# Mutating a minibinder against a ricin B lectin domain protein

The target is a ricin B lectin domain-containing protein from Pseudonocardiaceae.

Target sequence: MRRTIAAIALVLGATAPAASAHAAEGDFIDRYHNVATGRMLDDSFEHGLRVMPDYGNDHQAWHVHPWEDGAVEIRNVATDRCLDDSFEFGLRTHPCNQMAFQNWFGIVWEDKTVTLVNKVTGRAVDDSFEHGLRSFERNDGPWQRW

Starting binder: MSELEIYREALKLFSLAEIARHVQFYQAQRARVKHPDSIEFYDDMIELSTEAYYEKARELAAQ

In silico complex, binder last:
């Protein structure tokens, strides 16, 4: 699986880059399996964003589209909604809007796992049995590796 | 603050060209999505971003 290394740039949601008019290089489908918990990132209209056992279905498949600044949009194949983090609403899926709240940097580690860091909030996608799925302060631990 | 108010304020920070690109994006998404919740969102965003476009245009014309 190819992972995009992205430069981190703090940009408020109001200045999202206009990347799609220039070739969408390296679009791919990915699945996010948490190293610490073994649970899959999952979206459905019925349940929203959550983690579930690996069912091998489109609810657990994500279309990844890179922007020119190295951030990515992460859109669920089944629901067509984007991974989104904000201080107001927290980690969620939301209709794709090309605002920076839906832009993520994928920090790829030597073992090919990725930490997904929100461009606006600086928080990482994190799963643990103690706290469940959330955005949380980046700590590079196995709960934030997918 | 409501979600639409957050987006309205964010759009005010965009250039006229950026607002126009967002209008076009929301229109393109509206044409392809099927779920009622997504349809409602893009209908709202088309209206909101179109308003932001003309507001910015009037401001620039007054300078």
């Amino acid at each position: 699986m190819r992972r995009t290394i992205a430069a981190i740039a703090l940009v408020l949601g109001a200045t999202a880059p206009a990347a799609s008019a220039h070739a969408a290089e390296g679009d791919f489908i990915d699945r996010y399996h948490n190293v610490a918990t073994g649970r899959m990132l999952d979206d459905s209209f019925e349940h929203g964003l959550r983690v579930m056992p690996d069912y091998g279905n489109d609810h657990q498949a994500w279309h990844v589209h890179p922007w020119e600044d190295g951030a990515v949009e992460i859109r669920n194949v089944a629901t067509d909604r984007c991974l989104d983090d904000s201080f107001e609403f927290g980690l969620r899926t939301h209709p794709c809007n090309q605002m920076a709240f839906q832009n993520w940097f994928g920090i790829v580690w030597e073992d090919k796992t990725v930490t997904l860091v929100n461009k606006v909030t600086g928080r990482a996608v994190d799963d643990s049995f103690e706290h469940g799925l959330r955005s949380f302060e980046r700590n590079d631990g196995p709960w934030q590796r997918w | 603050m409501s979600e639409l108010e957050i987006y309205r304020e964010a759009l005010k920070l965009f250039s006229l060209a950026e607002i126009a690109r967002h209008v076009q994006f929301y229109q393109a998404q509206r044409a392809r999505v099927k779920h009622p919740d997504s349809i409602e969102f893009y209908d709202d965003m088309i209206e909101l971003s179109t308003e932001a476009y003309y507001e910015k245009a009037r401001e620039l014309a007054a300078q």

All structures and outcomes here come from comparing computed models of the complex, and none is measured.

## F41L

Can leucine stand in for F41, a ring on the binder's third helix that rests against the target's H94, P95 and N97?

The result is a predicted loss, and the model no longer places the binder with confidence. Leucine is hydrophobic too, but probably covers this stretch less well than a flat ring. The starting binder remains the working design, the one each new design is built from and compared with.

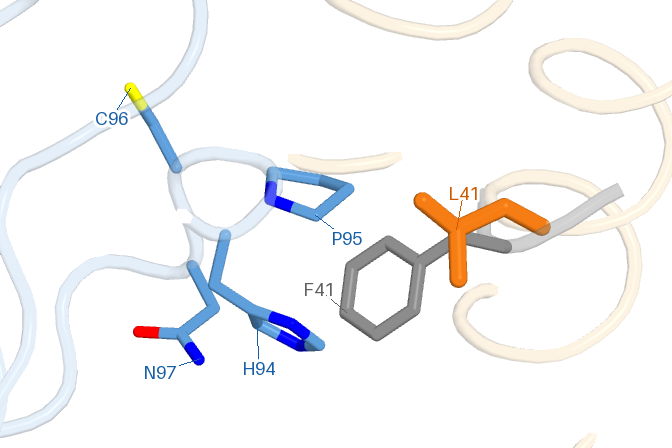
F41L, overlaid on the earlier pose near target H94, P95, C96 and N97, with the old side chain gray, the new one orange and target residues blue. These views use one predicted model apiece and draw its polar contacts as dashes; the text goes by what most predictions agree on, which may be fewer bonds.

## Y42W

Binder Y42 lies against target P95 and C96 and hydrogen-bonds to the C96 backbone. What does tryptophan do here?

Computed binding goes down, so tyrosine stays. No reliable pose emerges. Tryptophan is bulkier and has no hydroxyl, so it may neither fit the space nor reproduce the backbone bond.

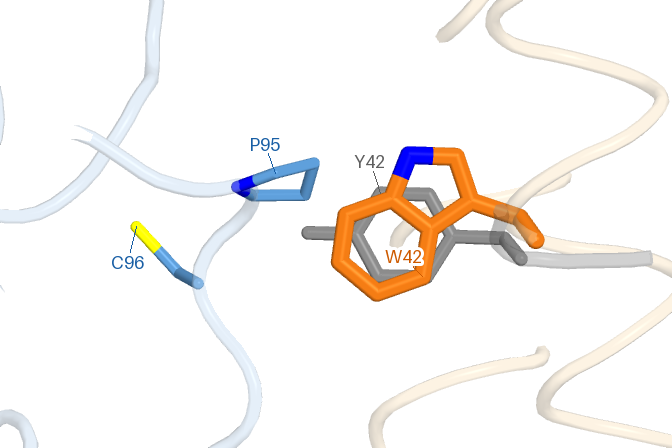
Y42W, overlaid on the earlier pose beside target P95 and C96.

## F14Y and F25Y

Binder F14, in a loop, touches target M99, while F25, on the second helix, covers target C96, N97 and Q98. What if both rings gain a hydroxyl?

Predicted binding is about the same, and neither mutation is kept. In a shifted pose, Y25 retains its neighbors and hydrogen-bonds to the C96 backbone, while Y14 only grazes Q98 and M99. A gain at one site may offset a loss at the other.

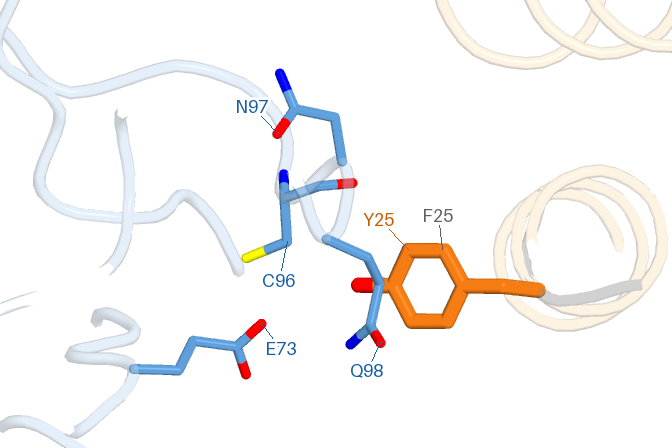
F25Y near target E73, C96, N97 and Q98, with the old binder overlaid on the new pose.

## F25T

Does a small, polar threonine suit the place where binder F25 spans target C96, N97 and Q98?

This design underperforms in silico and is set aside. Its placement is uncertain, plausibly because threonine is too short to supply the surface that the ring does.

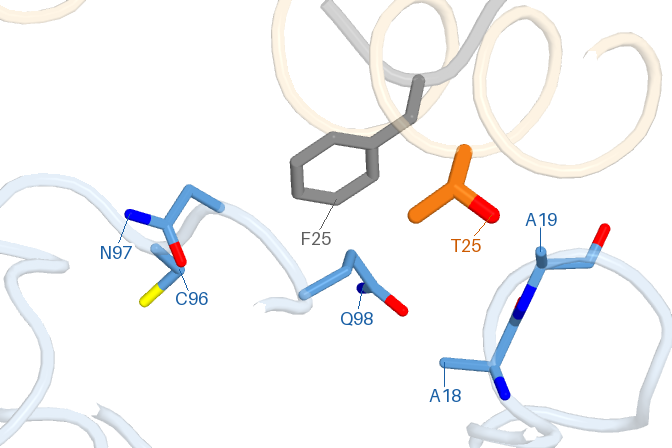
F25T with target C96, N97 and Q98.

## F25I and S38F

What happens when isoleucine replaces the F25 ring over target C96 to Q98, and phenylalanine replaces binder S38, a third-helix residue that just brushes target F45?

The pair makes a poorer predicted binder and is dropped. The model settles on no dependable arrangement. Losing the ring at 25 could be responsible, as could crowding at 38, and this design cannot separate them.

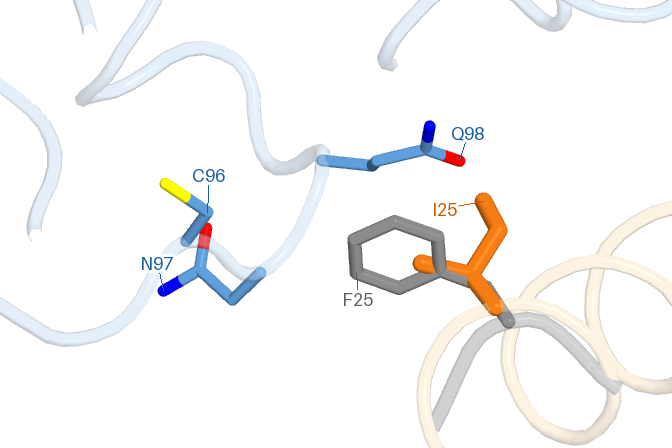
F25I, overlaid on the earlier pose near target C96, N97 and Q98.

## L11E and F25L

On the binder's first helix, L11 sits against target M99. How does glutamate fare there, combined with leucine in place of the F25 ring over target C96 to Q98?

The modelled interface deteriorates, leaving the working design as it is. The binding pose is uncertain. A carboxylate is an unlikely partner for methionine, and leucine offers less surface than phenylalanine, so either mutation could contribute.

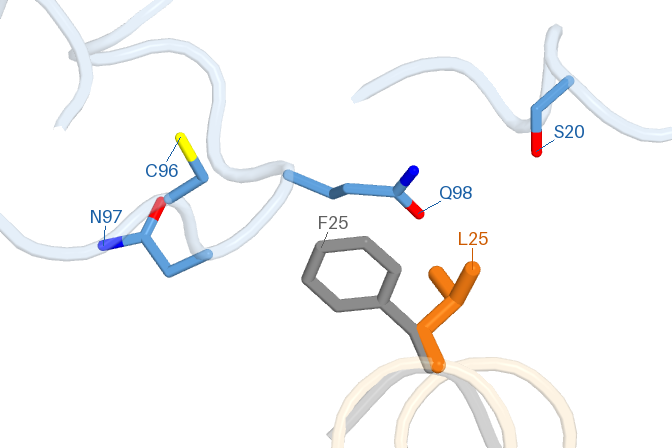
F25L, overlaid on the earlier pose near target C96, N97 and Q98.

## F25Y

What does tyrosine do on its own at binder position 25, where phenylalanine meets target C96, N97 and Q98?

Computed binding is essentially level, and F25 stays. Tyrosine touches the same residues, this time without the backbone hydrogen bond. The ring seems to do the work, with the hydroxyl merely tolerated.

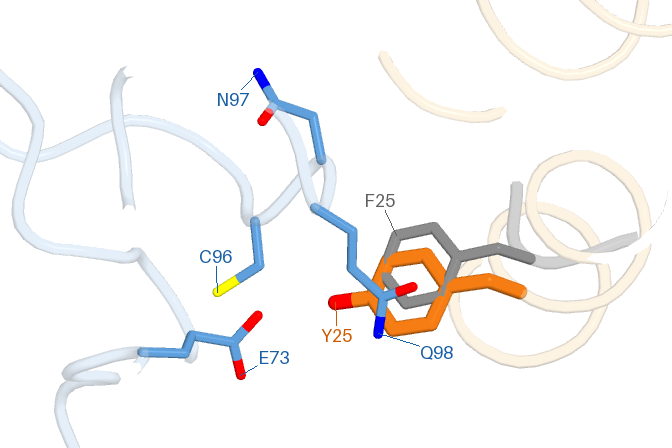
F25Y with target E73, C96, N97 and Q98.

## L11F

Binder L11 contacts target M99. How does an aromatic ring compare?

It brings a large predicted gain, and L11F enters the working design. F11 still lies against M99, and binder I6 now reaches target F101. Methionine's flexible, sulfur-containing side chain pairs well with aromatic rings, so the broader face probably seats the first helix more snugly.

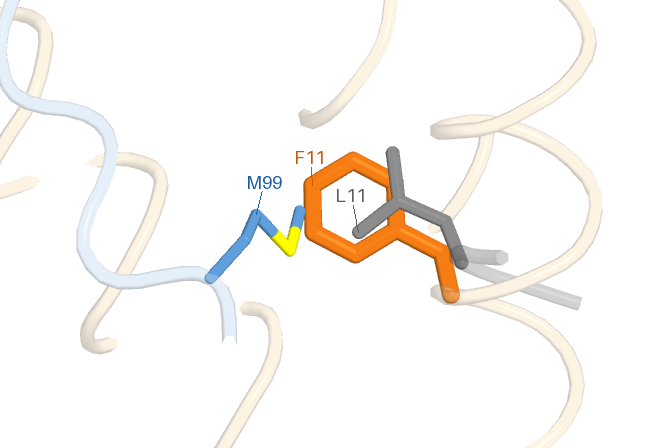
L11F beside target M99.

## E18T

Binder E18, on the second helix, has no consistent contact with the target. Does exchanging it for threonine matter?

The prediction hardly changes, and the mutation is not adopted. T18 finds no steady partner either. The pose moves, parting binder I6 from target F101 and loosening the packing of binder Y42 against target C96, at no evident net cost.

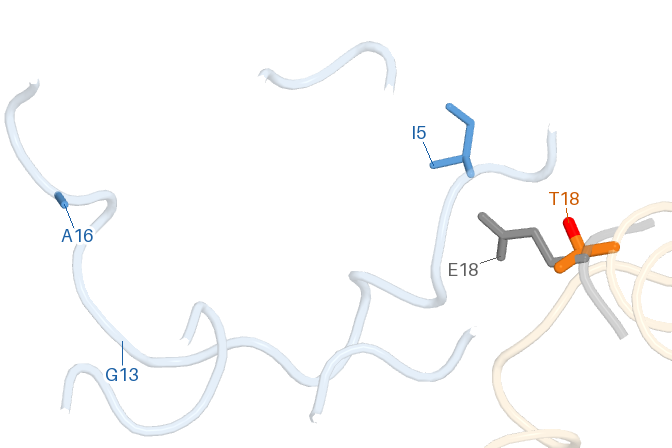
E18T with target I5, G13 and A16.

## A10L and F11H

Binder A10 only skims target M99, whereas F11 presses against it. What follows from leucine at 10 and histidine at 11?

Computed binding goes down, so both are discarded. In the altered pose, L10 and H11 only graze M99, and L10 also brushes target F101. Binder H22 picks up M99 but gives up its bond to the target's Q98 backbone, and binder I6 leaves target E88 and F101. The smaller, more polar ring may suit methionine poorly, though added bulk at 10 could also be the cause.

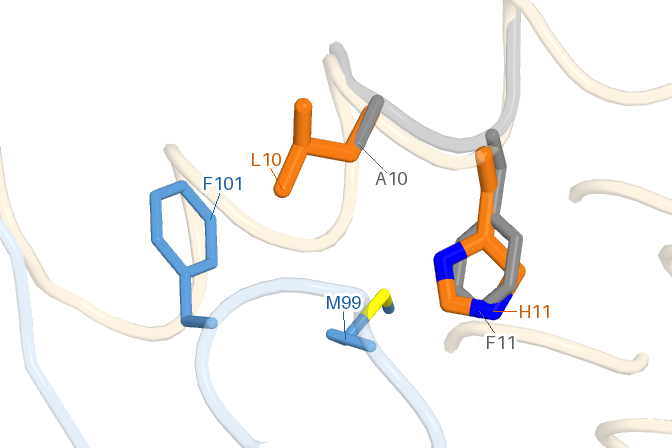
A10L and F11H near target M99 and F101, with the old binder overlaid on the new pose.

## E3I

Near the start of the first helix, binder E3 lies against target F89, forms a salt bridge with R92 and hydrogen-bonds to H94. Can isoleucine take its place?

The predicted loss is large, and E3 is retained. The model cannot position this binder reliably. Isoleucine might suit F89, but it can make neither polar interaction, which likely explains the drop.

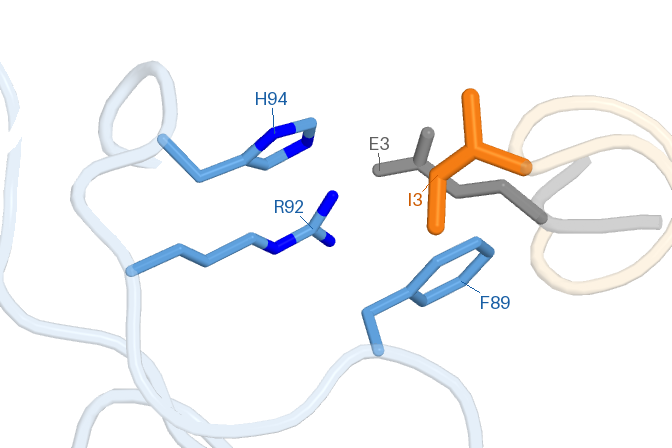
E3I with target F89, R92 and H94.

## F41Y

What does a hydroxyl do on binder F41, the ring against target H94, P95 and N97?

The modelled interface improves, and F41Y joins L11F in the working design. Y41 keeps those contacts and adds a hydrogen bond to N97, while the pose shifts and binder Y42 stops packing against target C96. Tyrosine apparently preserves the flat surface while giving the asparagine a polar partner.

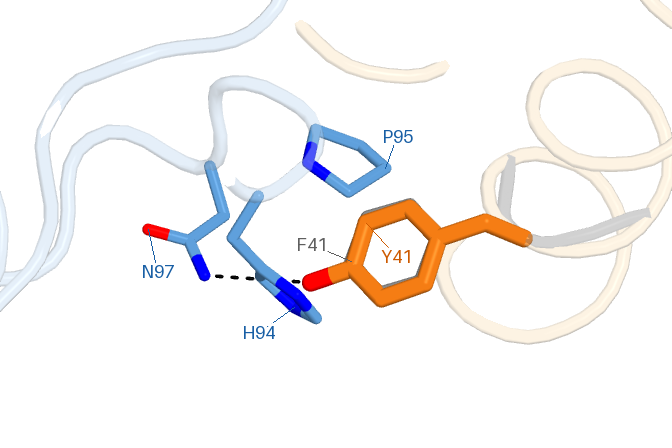
F41Y near target H94, P95 and N97, with the old binder overlaid on the new pose.

## F11D

How does aspartate perform in place of binder F11, which rests on target M99?

It is a much poorer predicted binder, and F11 stays. No trustworthy pose is found. A short, charged side chain presumably leaves the methionine uncovered and is itself costly to bury.

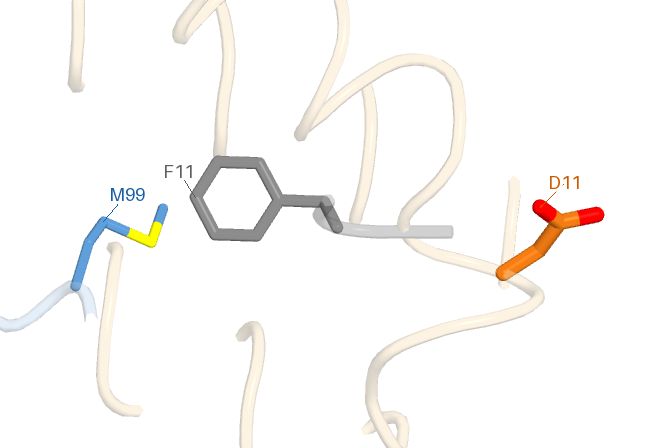
F11D, overlaid on the earlier pose beside target M99.

## F25S

Binder F25 stretches across target C96, N97 and Q98. What does serine make of this partly polar patch?

The design underperforms in silico and is not carried forward. S25 hydrogen-bonds to Q98 but loses the ring's packing. As the binder shifts, its H22 settles against Q98, its Q29 bonds to the C96 backbone and its I6 leaves target E88. The new contacts seem unable to make up for the missing ring.

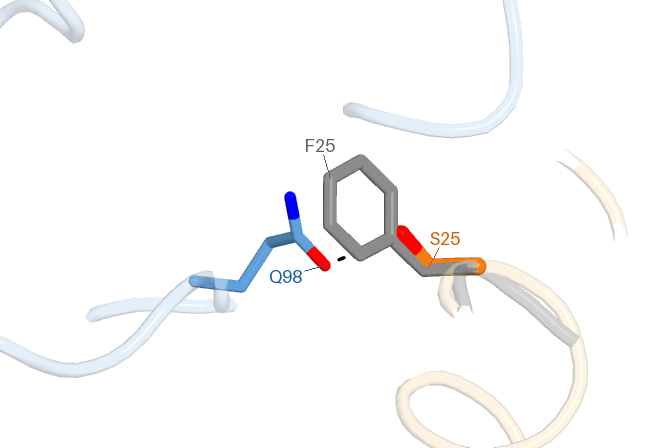
F25S beside target Q98, with the old binder overlaid on the new pose.

## Y42R

Binder Y42 now touches target P95 and bonds to the C96 backbone. Can arginine, another hydrogen-bond donor, do that job?

Computed binding goes down sharply, so Y42 remains. The binder's position becomes uncertain. Since tryptophan also underperforms, the site probably depends on tyrosine's particular shape, a ring for the proline with a hydroxyl at the right distance.

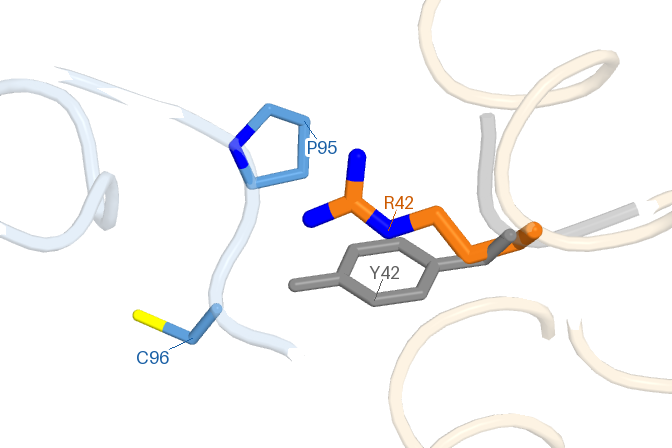
Y42R with target P95 and C96.

## F25Y and D43A

Binder F25 lies over target C96 to Q98, and D43, on the third helix, makes no lasting target contact. What do tyrosine and alanine do together at these respective positions?

The pair outperforms the working design in silico, and both mutations are adopted. The pose adjusts, Y25 keeps the ring contacts and bonds to the C96 backbone, and binder Y7 reaches target F101. A43 has no stable partner, though alanine may steady the helix. F25Y alone is neutral in the starting binder and D43A is never tested alone, so neither can be given the credit.

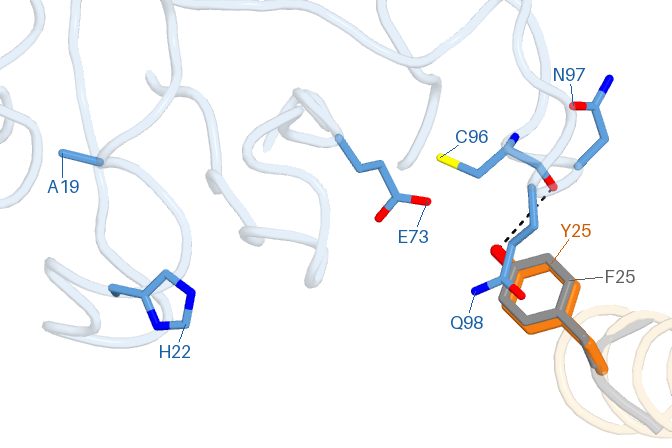
F25Y with target E73, C96, N97 and Q98.

## E3R

Binder E3 touches target F89 and H94, hydrogen-bonds to H94 and pairs with R92. What does reversing its charge do?

The modelled interface deteriorates greatly, and glutamate is kept. R3 makes only glancing contact with F89, although binder Y7 gains hydrogen bonds to R92 and H94. Losing the salt bridge is the likely cause, perhaps compounded by repulsion between the arginines.

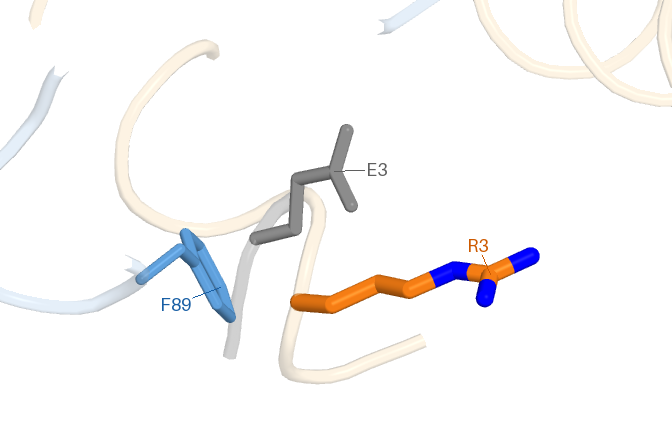
E3R beside target F89, with the old binder overlaid on the new pose.

## F14L and Y41L

Binder F14 contacts target M99, and Y41 covers target H94, P95 and N97, with a hydrogen bond to N97. What if both become leucine?

A large predicted loss follows, and both rings stay. L14 has no steady contact, and L41 holds H94 and P95 but loses N97. New hydrogen bonds, from the binder's M1 backbone to target E88 and from its Y7 to target H94, evidently do not compensate. The result agrees with F41L, but either mutation may contribute.

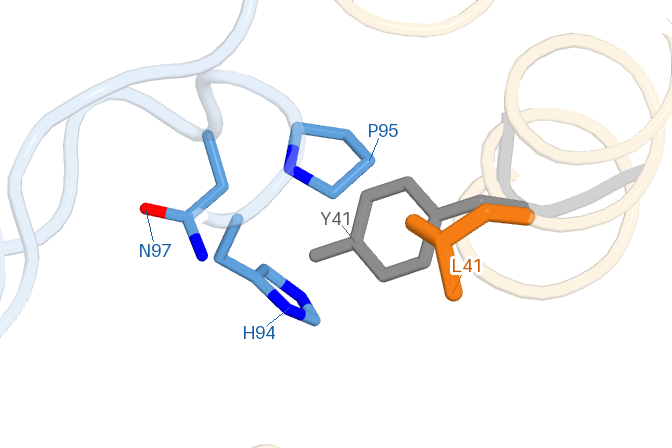
Y41L with target H94, P95 and N97.

## E3Y

Tyrosine can both pack and hydrogen-bond. How does it serve at binder position 3, where glutamate engages target F89, R92 and H94?

This design is a far poorer predicted binder and is not kept. In a shifted pose, Y3 rests against F89 but no longer engages R92 or H94. Together with isoleucine and arginine, it suggests that the carboxylate is what matters here.

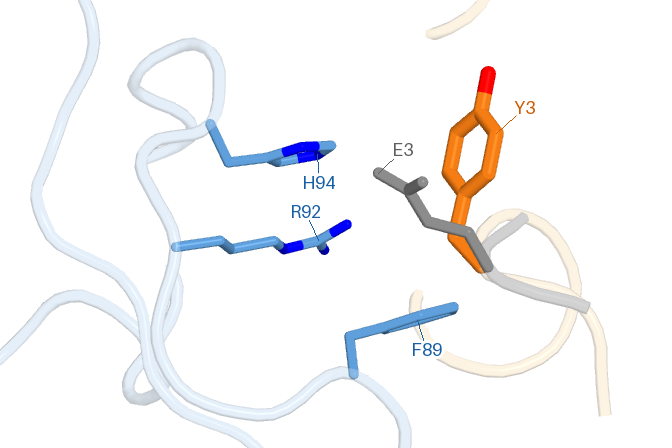
E3Y with target F89, R92 and H94.

## What the predictions favor

The best design carries L11F, F25Y, F41Y and D43A. It has a confidently modelled interface and is a far better predicted binder than the starting sequence.

Final binder: MSELEIYREAFKLFSLAEIARHVQYYQAQRARVKHPDSIEYYADMIELSTEAYYEKARELAAQ

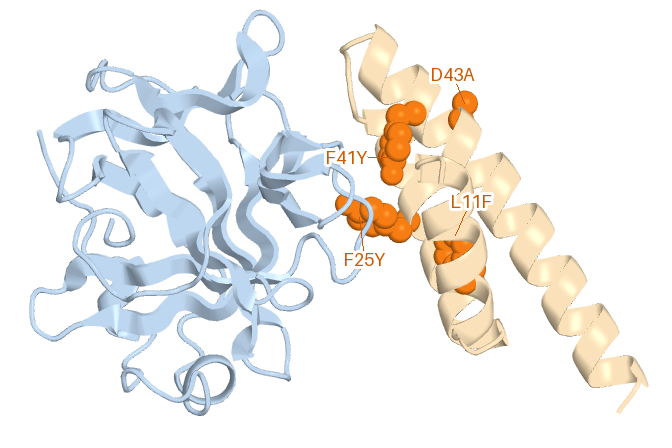
The final complex, with the target pale blue, the binder pale orange and the side chains that differ from the start as orange spheres.

The predictions favor aromatic side chains along the target's stretch from H94 to M99. Binder position 11 does best with phenylalanine against M99, and position 41 with tyrosine, which covers H94, P95 and N97 and bonds to N97. Position 42 favors tyrosine for P95 and the C96 backbone, while position 25 takes phenylalanine or tyrosine over C96 to Q98. Position 3 calls for glutamate, facing target R92 and H94.

Binder I6, Y7, R21, H22, Y26, R32 and H35 also contact the target, but are never varied, so their preferences are unknown. F14 touches target M99 and is changed only alongside other mutations.

The models argue against removing or reversing the charge at 3, placing an acid next to target M99, trading the rings at 25 and 41 for smaller side chains, and putting tryptophan or arginine at 42. On this target, a new hydrogen bond appears most useful when the ring's packing is preserved with it.